Interviewer: The target is small ribosomal subunit protein bS6 from Bacteroidota: MPPQICYWQIFQPRLKSTGTNQFLTKKIQVMNNYELMVIFTPVLSEEDFKTSQKKYQDLIAELGGSTVHTNPWGLKSLAYPIQKKTTGIYWVLEFTLPAEGIEKLKIQLLRDEQVMRHMVTRLDKYAVEYNYTKRNGGFAKLDKTEA

The starting minibinder is: GDDDDDDDDDDPELKAAARRFDEAFDAMRQSGRPEEASKEAEKAYREILKKYPKSKAARSSDKRIREYRMYYLQQQ

Computed backbone of the complex, before any changes:
Amino acid sequence: MPPQICYWQIFQPRLKSTGTNQFLTKKIQVMNNYELMVIFTPVLSEEDFKTSQKKYQDLIAELGGSTVHTNPWGLKSLAYPIQKKTTGIYWVLEFTLPAEGIEKLKIQLLRDEQVMRHMVTRLDKYAVEYNYTKRNGGFAKLDKTEA
Amino acid sequence: GDDDDDDDDDDPELKAAARRFDEAFDAMRQSGRPEEASKEAEKAYREILKKYPKSKAARSSDKRIREYRMYYLQQQ
Repeated sequence: MPPQICYWQIFQPRLKSTGTNQFLTKKIQVMNNYELMVIFTPVLSEEDFKTSQKKYQDLIAELGGSTVHTNPWGLKSLAYPIQKKTTGIYWVLEFTLPAEGIEKLKIQLLRDEQVMRHMVTRLDKYAVEYNYTKRNGGFAKLDKTEA
Repeated sequence: GDDDDDDDDDDPELKAAARRFDEAFDAMRQSGRPEEASKEAEKAYREILKKYPKSKAARSSDKRIREYRMYYLQQQ
């Protein structure tokens, strides 16, 4: 498995190199947009699924972020078994989070026995704008001729 | 009604961006290192969304990248 080098490890600005006093820099939280895709175990009850969704949304809020859009796809057949299961409960969540909080979120997902798989994708502002426009009717009904 | 989606085909920069996405996407699907190959596909996809958000290429690349992410998620 090849190692992944994260952009924030390289691009984290060091404001104290430009300023006079590092206390003056106040920790600048880089707010990033993310999309989380989760496959929960199919033995999860509907009530437990709702509890898990709330748990992660609350954790995001506690870490300083916000939920943008949630999409519970529900129970789906898997192309091949995961942990000897042939189905899983899919959940997709778009959110914002300070860059330093994403590691804590990933740790909670890794330790959650109800989560079989997860994937976090960072979204840039153009993907966020595209998703927003798509959710609100797309581009087909913008203006009569050209926007 | 106006059927102006055909104008995507007249823009050589858009065609080049779409081709870059198609090539990177195919490499990602065939690679044993999907995380690295996905960076090039992701970059090409982001450029299409940035410069040509209303294009057919934007809708097509968005759909394909989401479908791939679903399959990749199961392979871990």

Designer: All structures and outcomes here are computed predictions, with no experimental confirmation.

Interviewer: Does the binder mutant R46L, L49A, R66K outperform the starting design?

Designer: No, it is predicted to underperform. Binder position 46 trades a salt bridge with target D124 for contact with target Y126, Y130 and F139. The small A49 lets go of target A127 and Y130, and K66 loses arginine's salt bridge to target E35. The binder shifts, and the start remains the parent.

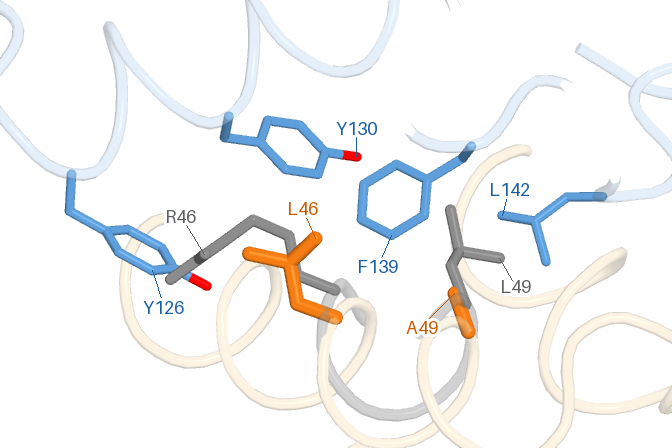
R46L and L49A near target Y126, Y130 and F139, with the old binder overlaid on the new pose, old side chains gray, new ones orange and target residues blue. Throughout, dashed lines are the polar contacts of just the one model drawn; the text goes by what most predictions agree on, which may be fewer bonds.

Interviewer: Should I expect R46S with Q75N to boost binding?

Designer: Yes, a boost is predicted. Serine replaces the salt bridge to target D124 with a hydrogen bond, while the shorter N75 only grazes target Y80. A small polar group may suit D124, though either replacement could be responsible. This mutant becomes the parent.

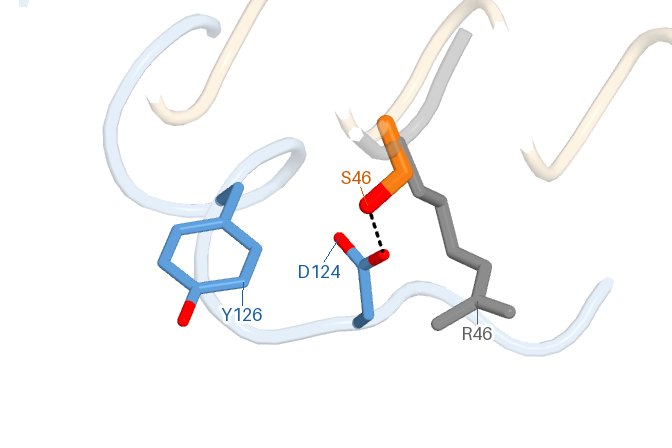
R46S beside target D124 and Y126.

Interviewer: Is the effect of D62E with R66N on affinity positive, negative or null?

Designer: Negative, as modelled. The parent's D62 lies against target Y130 and pairs with K134, while its R66 bonds to target E35 and N131. Neither replacement keeps a lasting contact, and the binder moves. Retaining the charge at 62 seems insufficient here.

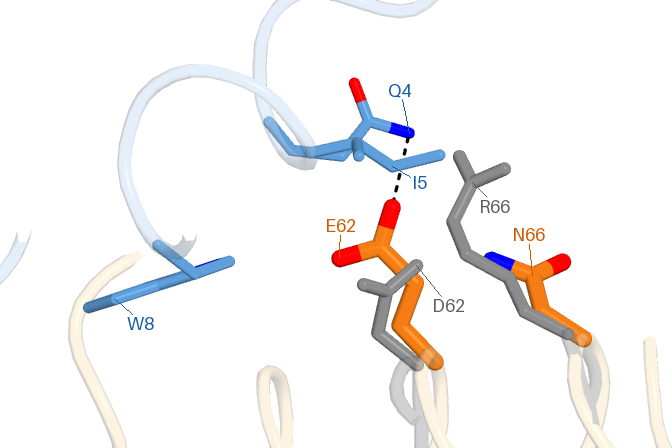
D62E and R66N near target Q4, I5 and W8, with the old binder overlaid on the new pose.

Interviewer: Is P53D with N75H neutral for binding?

Designer: No, it is predicted to be detrimental. Histidine gains a hydrogen bond and closer contact with target Y80, and binder position 53 still only brushes target Y130 and F139. The contacts don't explain the decline, though losing proline might loosen the binder's loop.

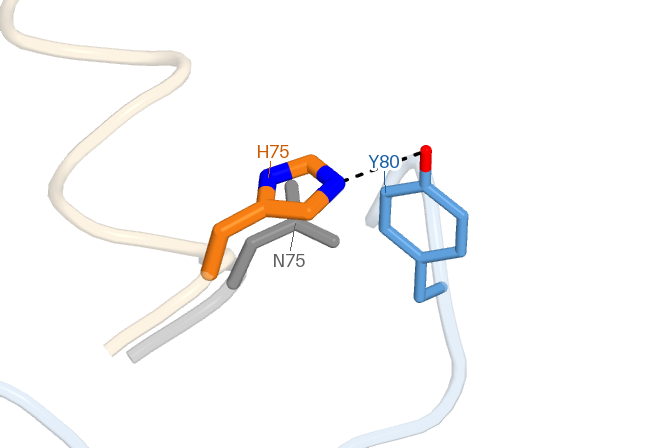
N75H beside target Y80.

Interviewer: How does S46N with R66E stack up against the parent?

Designer: Far behind in predicted binding. The hydrogen bond to target D124 disappears, as do the links to target E35 and N131. The binder slides, drawing its L49 off target Y126 and A127. Glutamate at 66 plausibly repels the acid that arginine attracts.

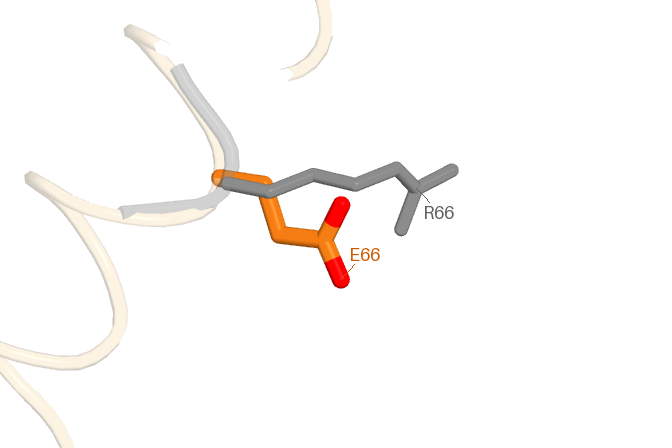
R66E, with the old binder overlaid on the new pose and no target residue near enough to draw.

Interviewer: Does the A58W, D62S, L73I mutant outperform the parent?

Designer: No, it is predicted to underperform badly. Tryptophan reaches target Y130 and F139, and isoleucine keeps leucine's patch around target M37, I39 and M119, adding V38. But serine cannot form the salt bridge to target K134, and the repositioned binder loses R66's bonds to target E35 and N131. Those polar losses may outweigh the added packing.

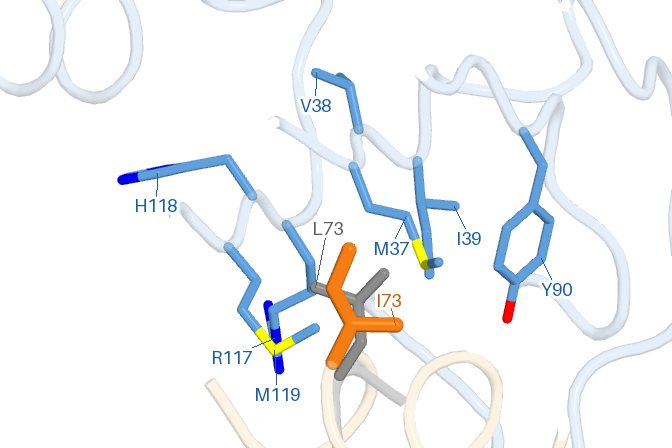
L73I among target M37, V38, I39, R117 and M119.

Interviewer: Should I expect a boost from R66T with Q76D?

Designer: No, expect a decline. Threonine only skims target M37 and W73, giving up the bonds to target E35 and N131. Binder position 76 still holds target R117 through its backbone, which needs no particular side chain, so losing arginine is the likelier cause.

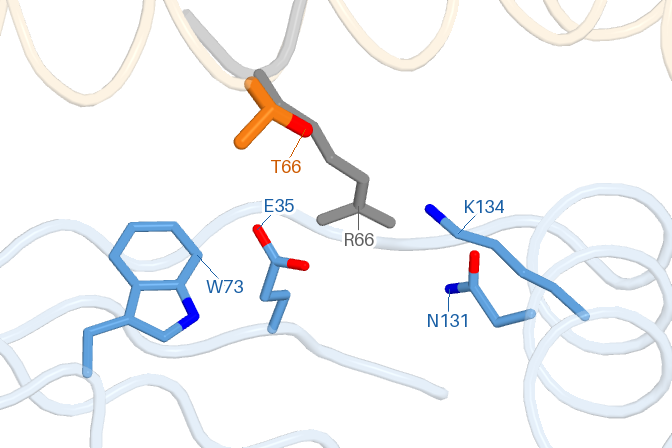
R66T near target E35, W73, N131 and K134.

Interviewer: Is the effect of L49V, R59W and Q74N positive, negative or null?

Designer: Strongly negative in the prediction. Valine loses target A127, and the shorter N74 loses target L78 and the hydrogen bond to Y90, though it bonds to the target backbone at A79 and Y80. Tryptophan's new contacts, including target K134, F139 and L142, apparently cannot compensate.

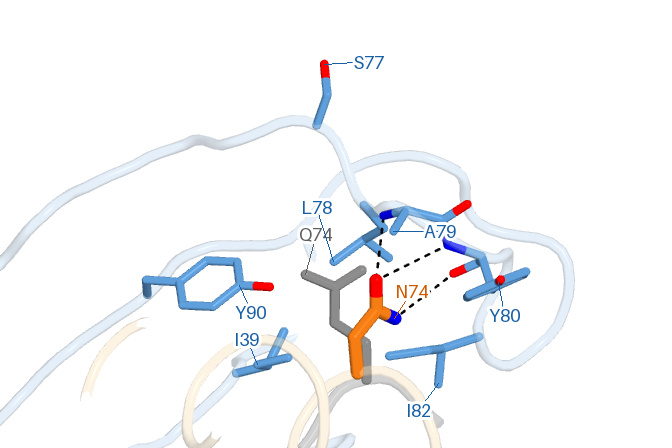
Q74N among target L78, A79, Y80 and Y90.

Interviewer: Is the combination L49N, D62L, M70E neutral?

Designer: No, it is computed to be very detrimental. Asparagine keeps only target Y126 from leucine's patch, which L62 now occupies without a salt bridge to target K134. Binder position 70 leaves target M37 and Y90 for W73 as the binder resettles. Polar groups at 49 and 70 probably suit those greasy surfaces poorly.

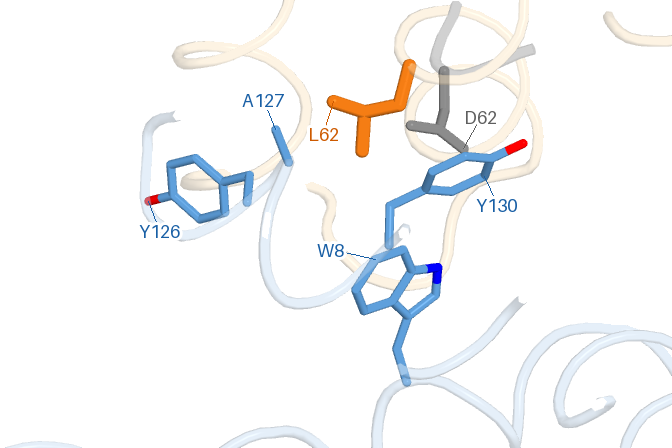
D62L near target Y126, A127 and Y130, with the old binder overlaid on the new pose.

Interviewer: How does the L49Y, D62N, R66E mutant compare with the parent?

Designer: Far behind, by prediction. The binder cannot be placed reliably, so its new contacts are unknown. Neutralizing 62 and reversing the charge at 66 would presumably remove the salt bridges to target K134 and E35.

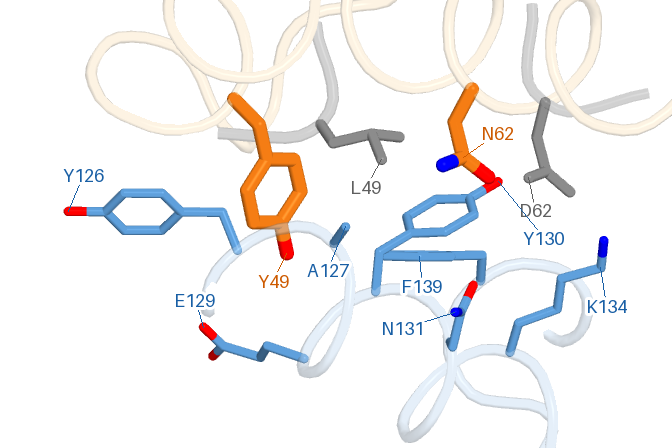
L49Y and D62N with target Y126, A127, Y130 and K134.

Interviewer: Does the S46H, R69K, Y72F mutant outperform the parent?

Designer: No, its modelled binding is much weaker. Histidine swaps the hydrogen bond to target D124 for one to the target backbone at R122. Lysine keeps the salt bridge to target E35 and adds a bond to T121, and phenylalanine stays against target M119. These contacts leave so large a drop unexplained.

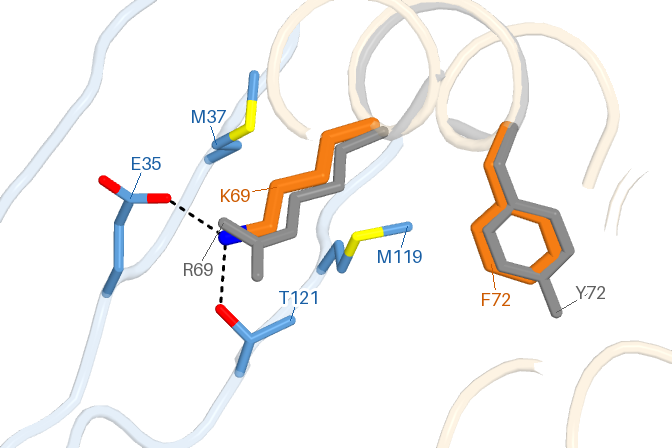
R69K and Y72F beside target E35, M37, M119 and T121.

Interviewer: Should I expect L49I with K54E to improve binding?

Designer: No, expect a decline. Isoleucine still meets target Y126, A127 and Y130, and binder position 54 still rests on target F139. With the partners unchanged, the cause is unclear; isoleucine's branching or the reversed charge might matter.

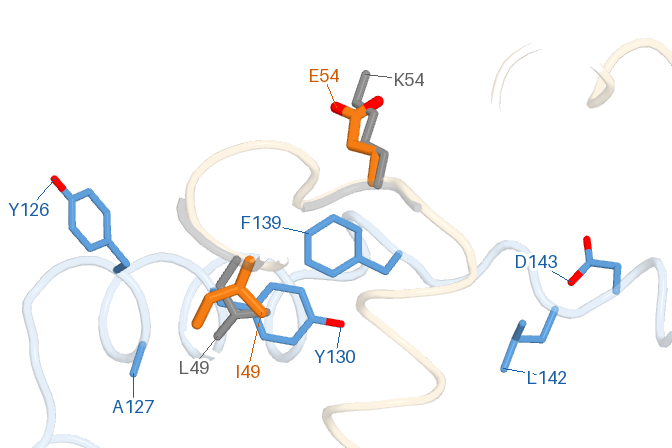
L49I and K54E near target Y126, A127, Y130 and F139.

Interviewer: Is the effect of P53L, R69K and L73T positive, negative or null?

Designer: About null, as predicted, so the parent stays. L53 reaches target E129 and Y130, lysine preserves the salt bridge to target E35, and threonine keeps leucine's neighbors, including target M37, I39 and M119. Binder positions 69 and 73 seem to allow some latitude, unless gains and losses cancel.

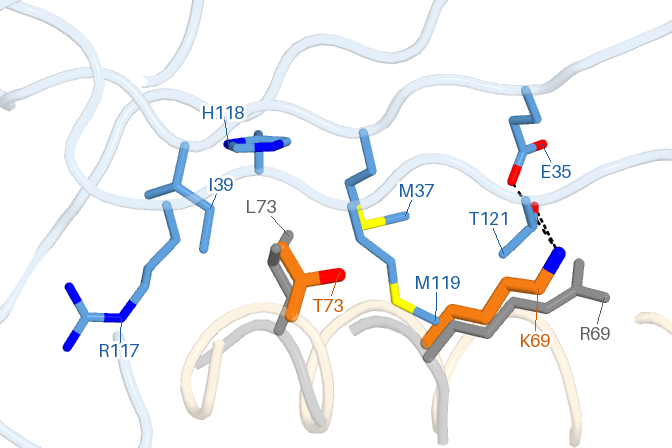
L73T and R69K among target E35, M37, I39, M119 and T121.

Interviewer: Is the combination D6S, G32I, Q74E neutral?

Designer: No, it is predicted to be beneficial. Glutamate has glutamine's reach, keeping the contact with target L78 and the hydrogen bonds to A79's backbone and Y90, and it also leans against Y90. The binder's L73 and Q76 engage target R117 further. Binder positions 6 and 32 make no lasting contact, so E74 is the plausible contributor, though it isn't isolated. This is the new parent.

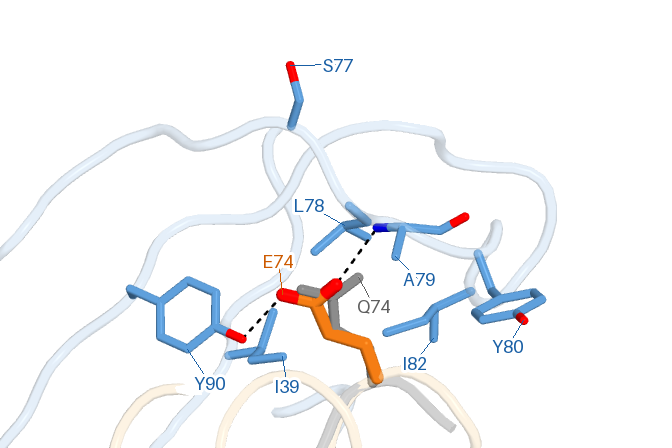
Q74E among target L78, A79, Y80 and Y90.

Interviewer: How does S55T with K56E stack up against that parent?

Designer: Behind it in predicted binding. Neither position holds the target before or after, and elsewhere binder K54 gains target L142 while R66 bonds to target N131. The contacts offer no explanation.

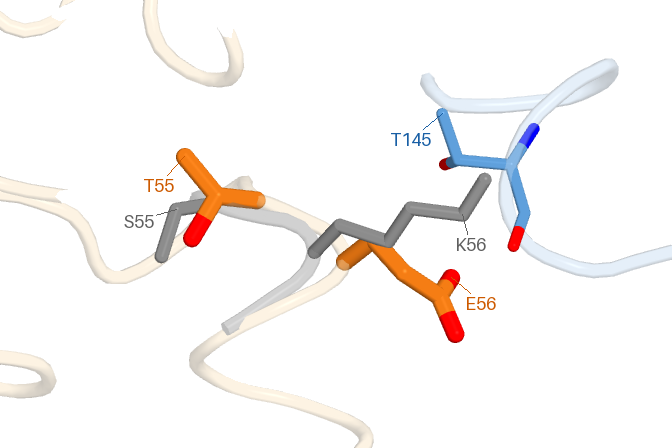
K56E and S55T with target T145.

Interviewer: Does the L73I, E74D, N75P mutant outperform the parent?

Designer: No, it is predicted to fall far short. The binder docks differently: isoleucine leaves the patch around target M37 and M119, and aspartate loses the bonds to target A79 and Y90. Proline still touches target Y80, but lacking a backbone amide hydrogen, it may disrupt the binder's third helix.

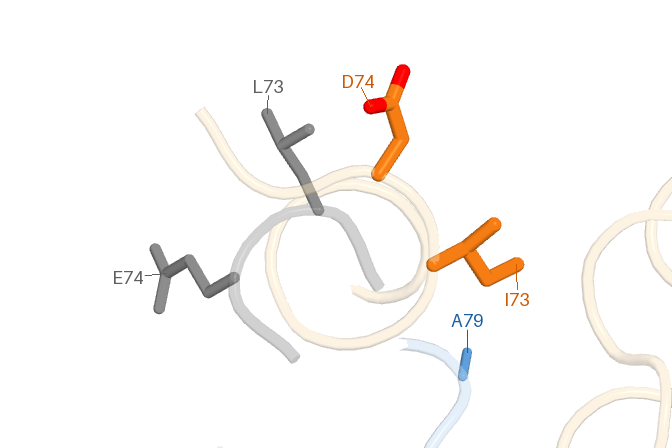
L73I and E74D near target A79, with the old binder overlaid on the new pose.

Interviewer: Should I expect a boost from Y45L with I65V?

Designer: No, expect essentially no change. Neither binder position engages the target consistently in either form, which may be why smaller hydrophobic side chains are tolerated. The parent is kept.

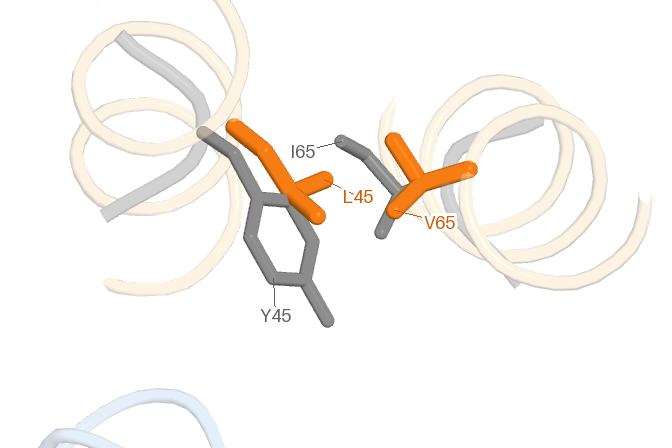
Y45L and I65V, with no target residue near enough to draw.

Interviewer: Is the effect of L49F, P53F and R66T positive, negative or null?

Designer: Strongly negative, as computed. F49 keeps target Y130 but loses Y126 and A127, and threonine stays by target W73 without the salt bridge to E35. F53 picks up target E129 and T133, seemingly too little in return.

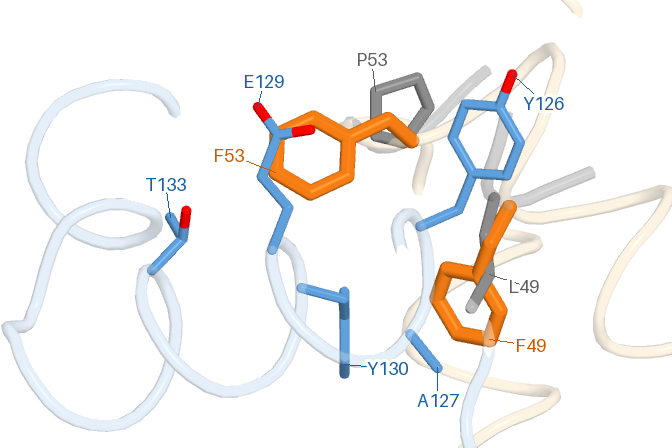
L49F and P53F near target Y126, A127, E129, Y130 and T133.

Interviewer: Which design comes out best overall?

Designer: The one carrying D6S, G32I, R46S, Q74E and Q75N, predicted to bind far better than the start: GDDDDSDDDDDPELKAAARRFDEAFDAMRQSIRPEEASKEAEKAYSEILKKYPKSKAARSSDKRIREYRMYYLENQ

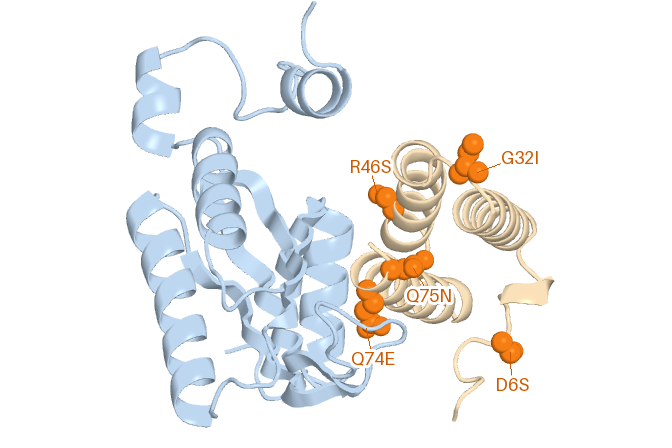
The final complex, with the target pale blue, the binder pale orange and side chains that differ from the start as orange spheres.

Interviewer: What does this target want from a binder?

Designer: The predictions favor a third helix that combines packing with salt bridges. Binder M70, Y72 and L73 cover target M37, I39, W73 and M119, while binder R66 and R69 pair with target E35, and D62 with target K134. At binder position 74, they favor glutamate, or glutamine, long enough to bond to both target A79 and Y90. On the second helix, they favor a small hydrogen-bonding serine at 46 facing target D124, and leucine at 49 against target Y126, A127 and Y130.

They disfavor replacing binder L49, D62 or R66, shortening 74, or putting proline at 75, and added aromatic bulk does not rescue such mutants. Because the replacements come in groups, each of these preferences is an inference.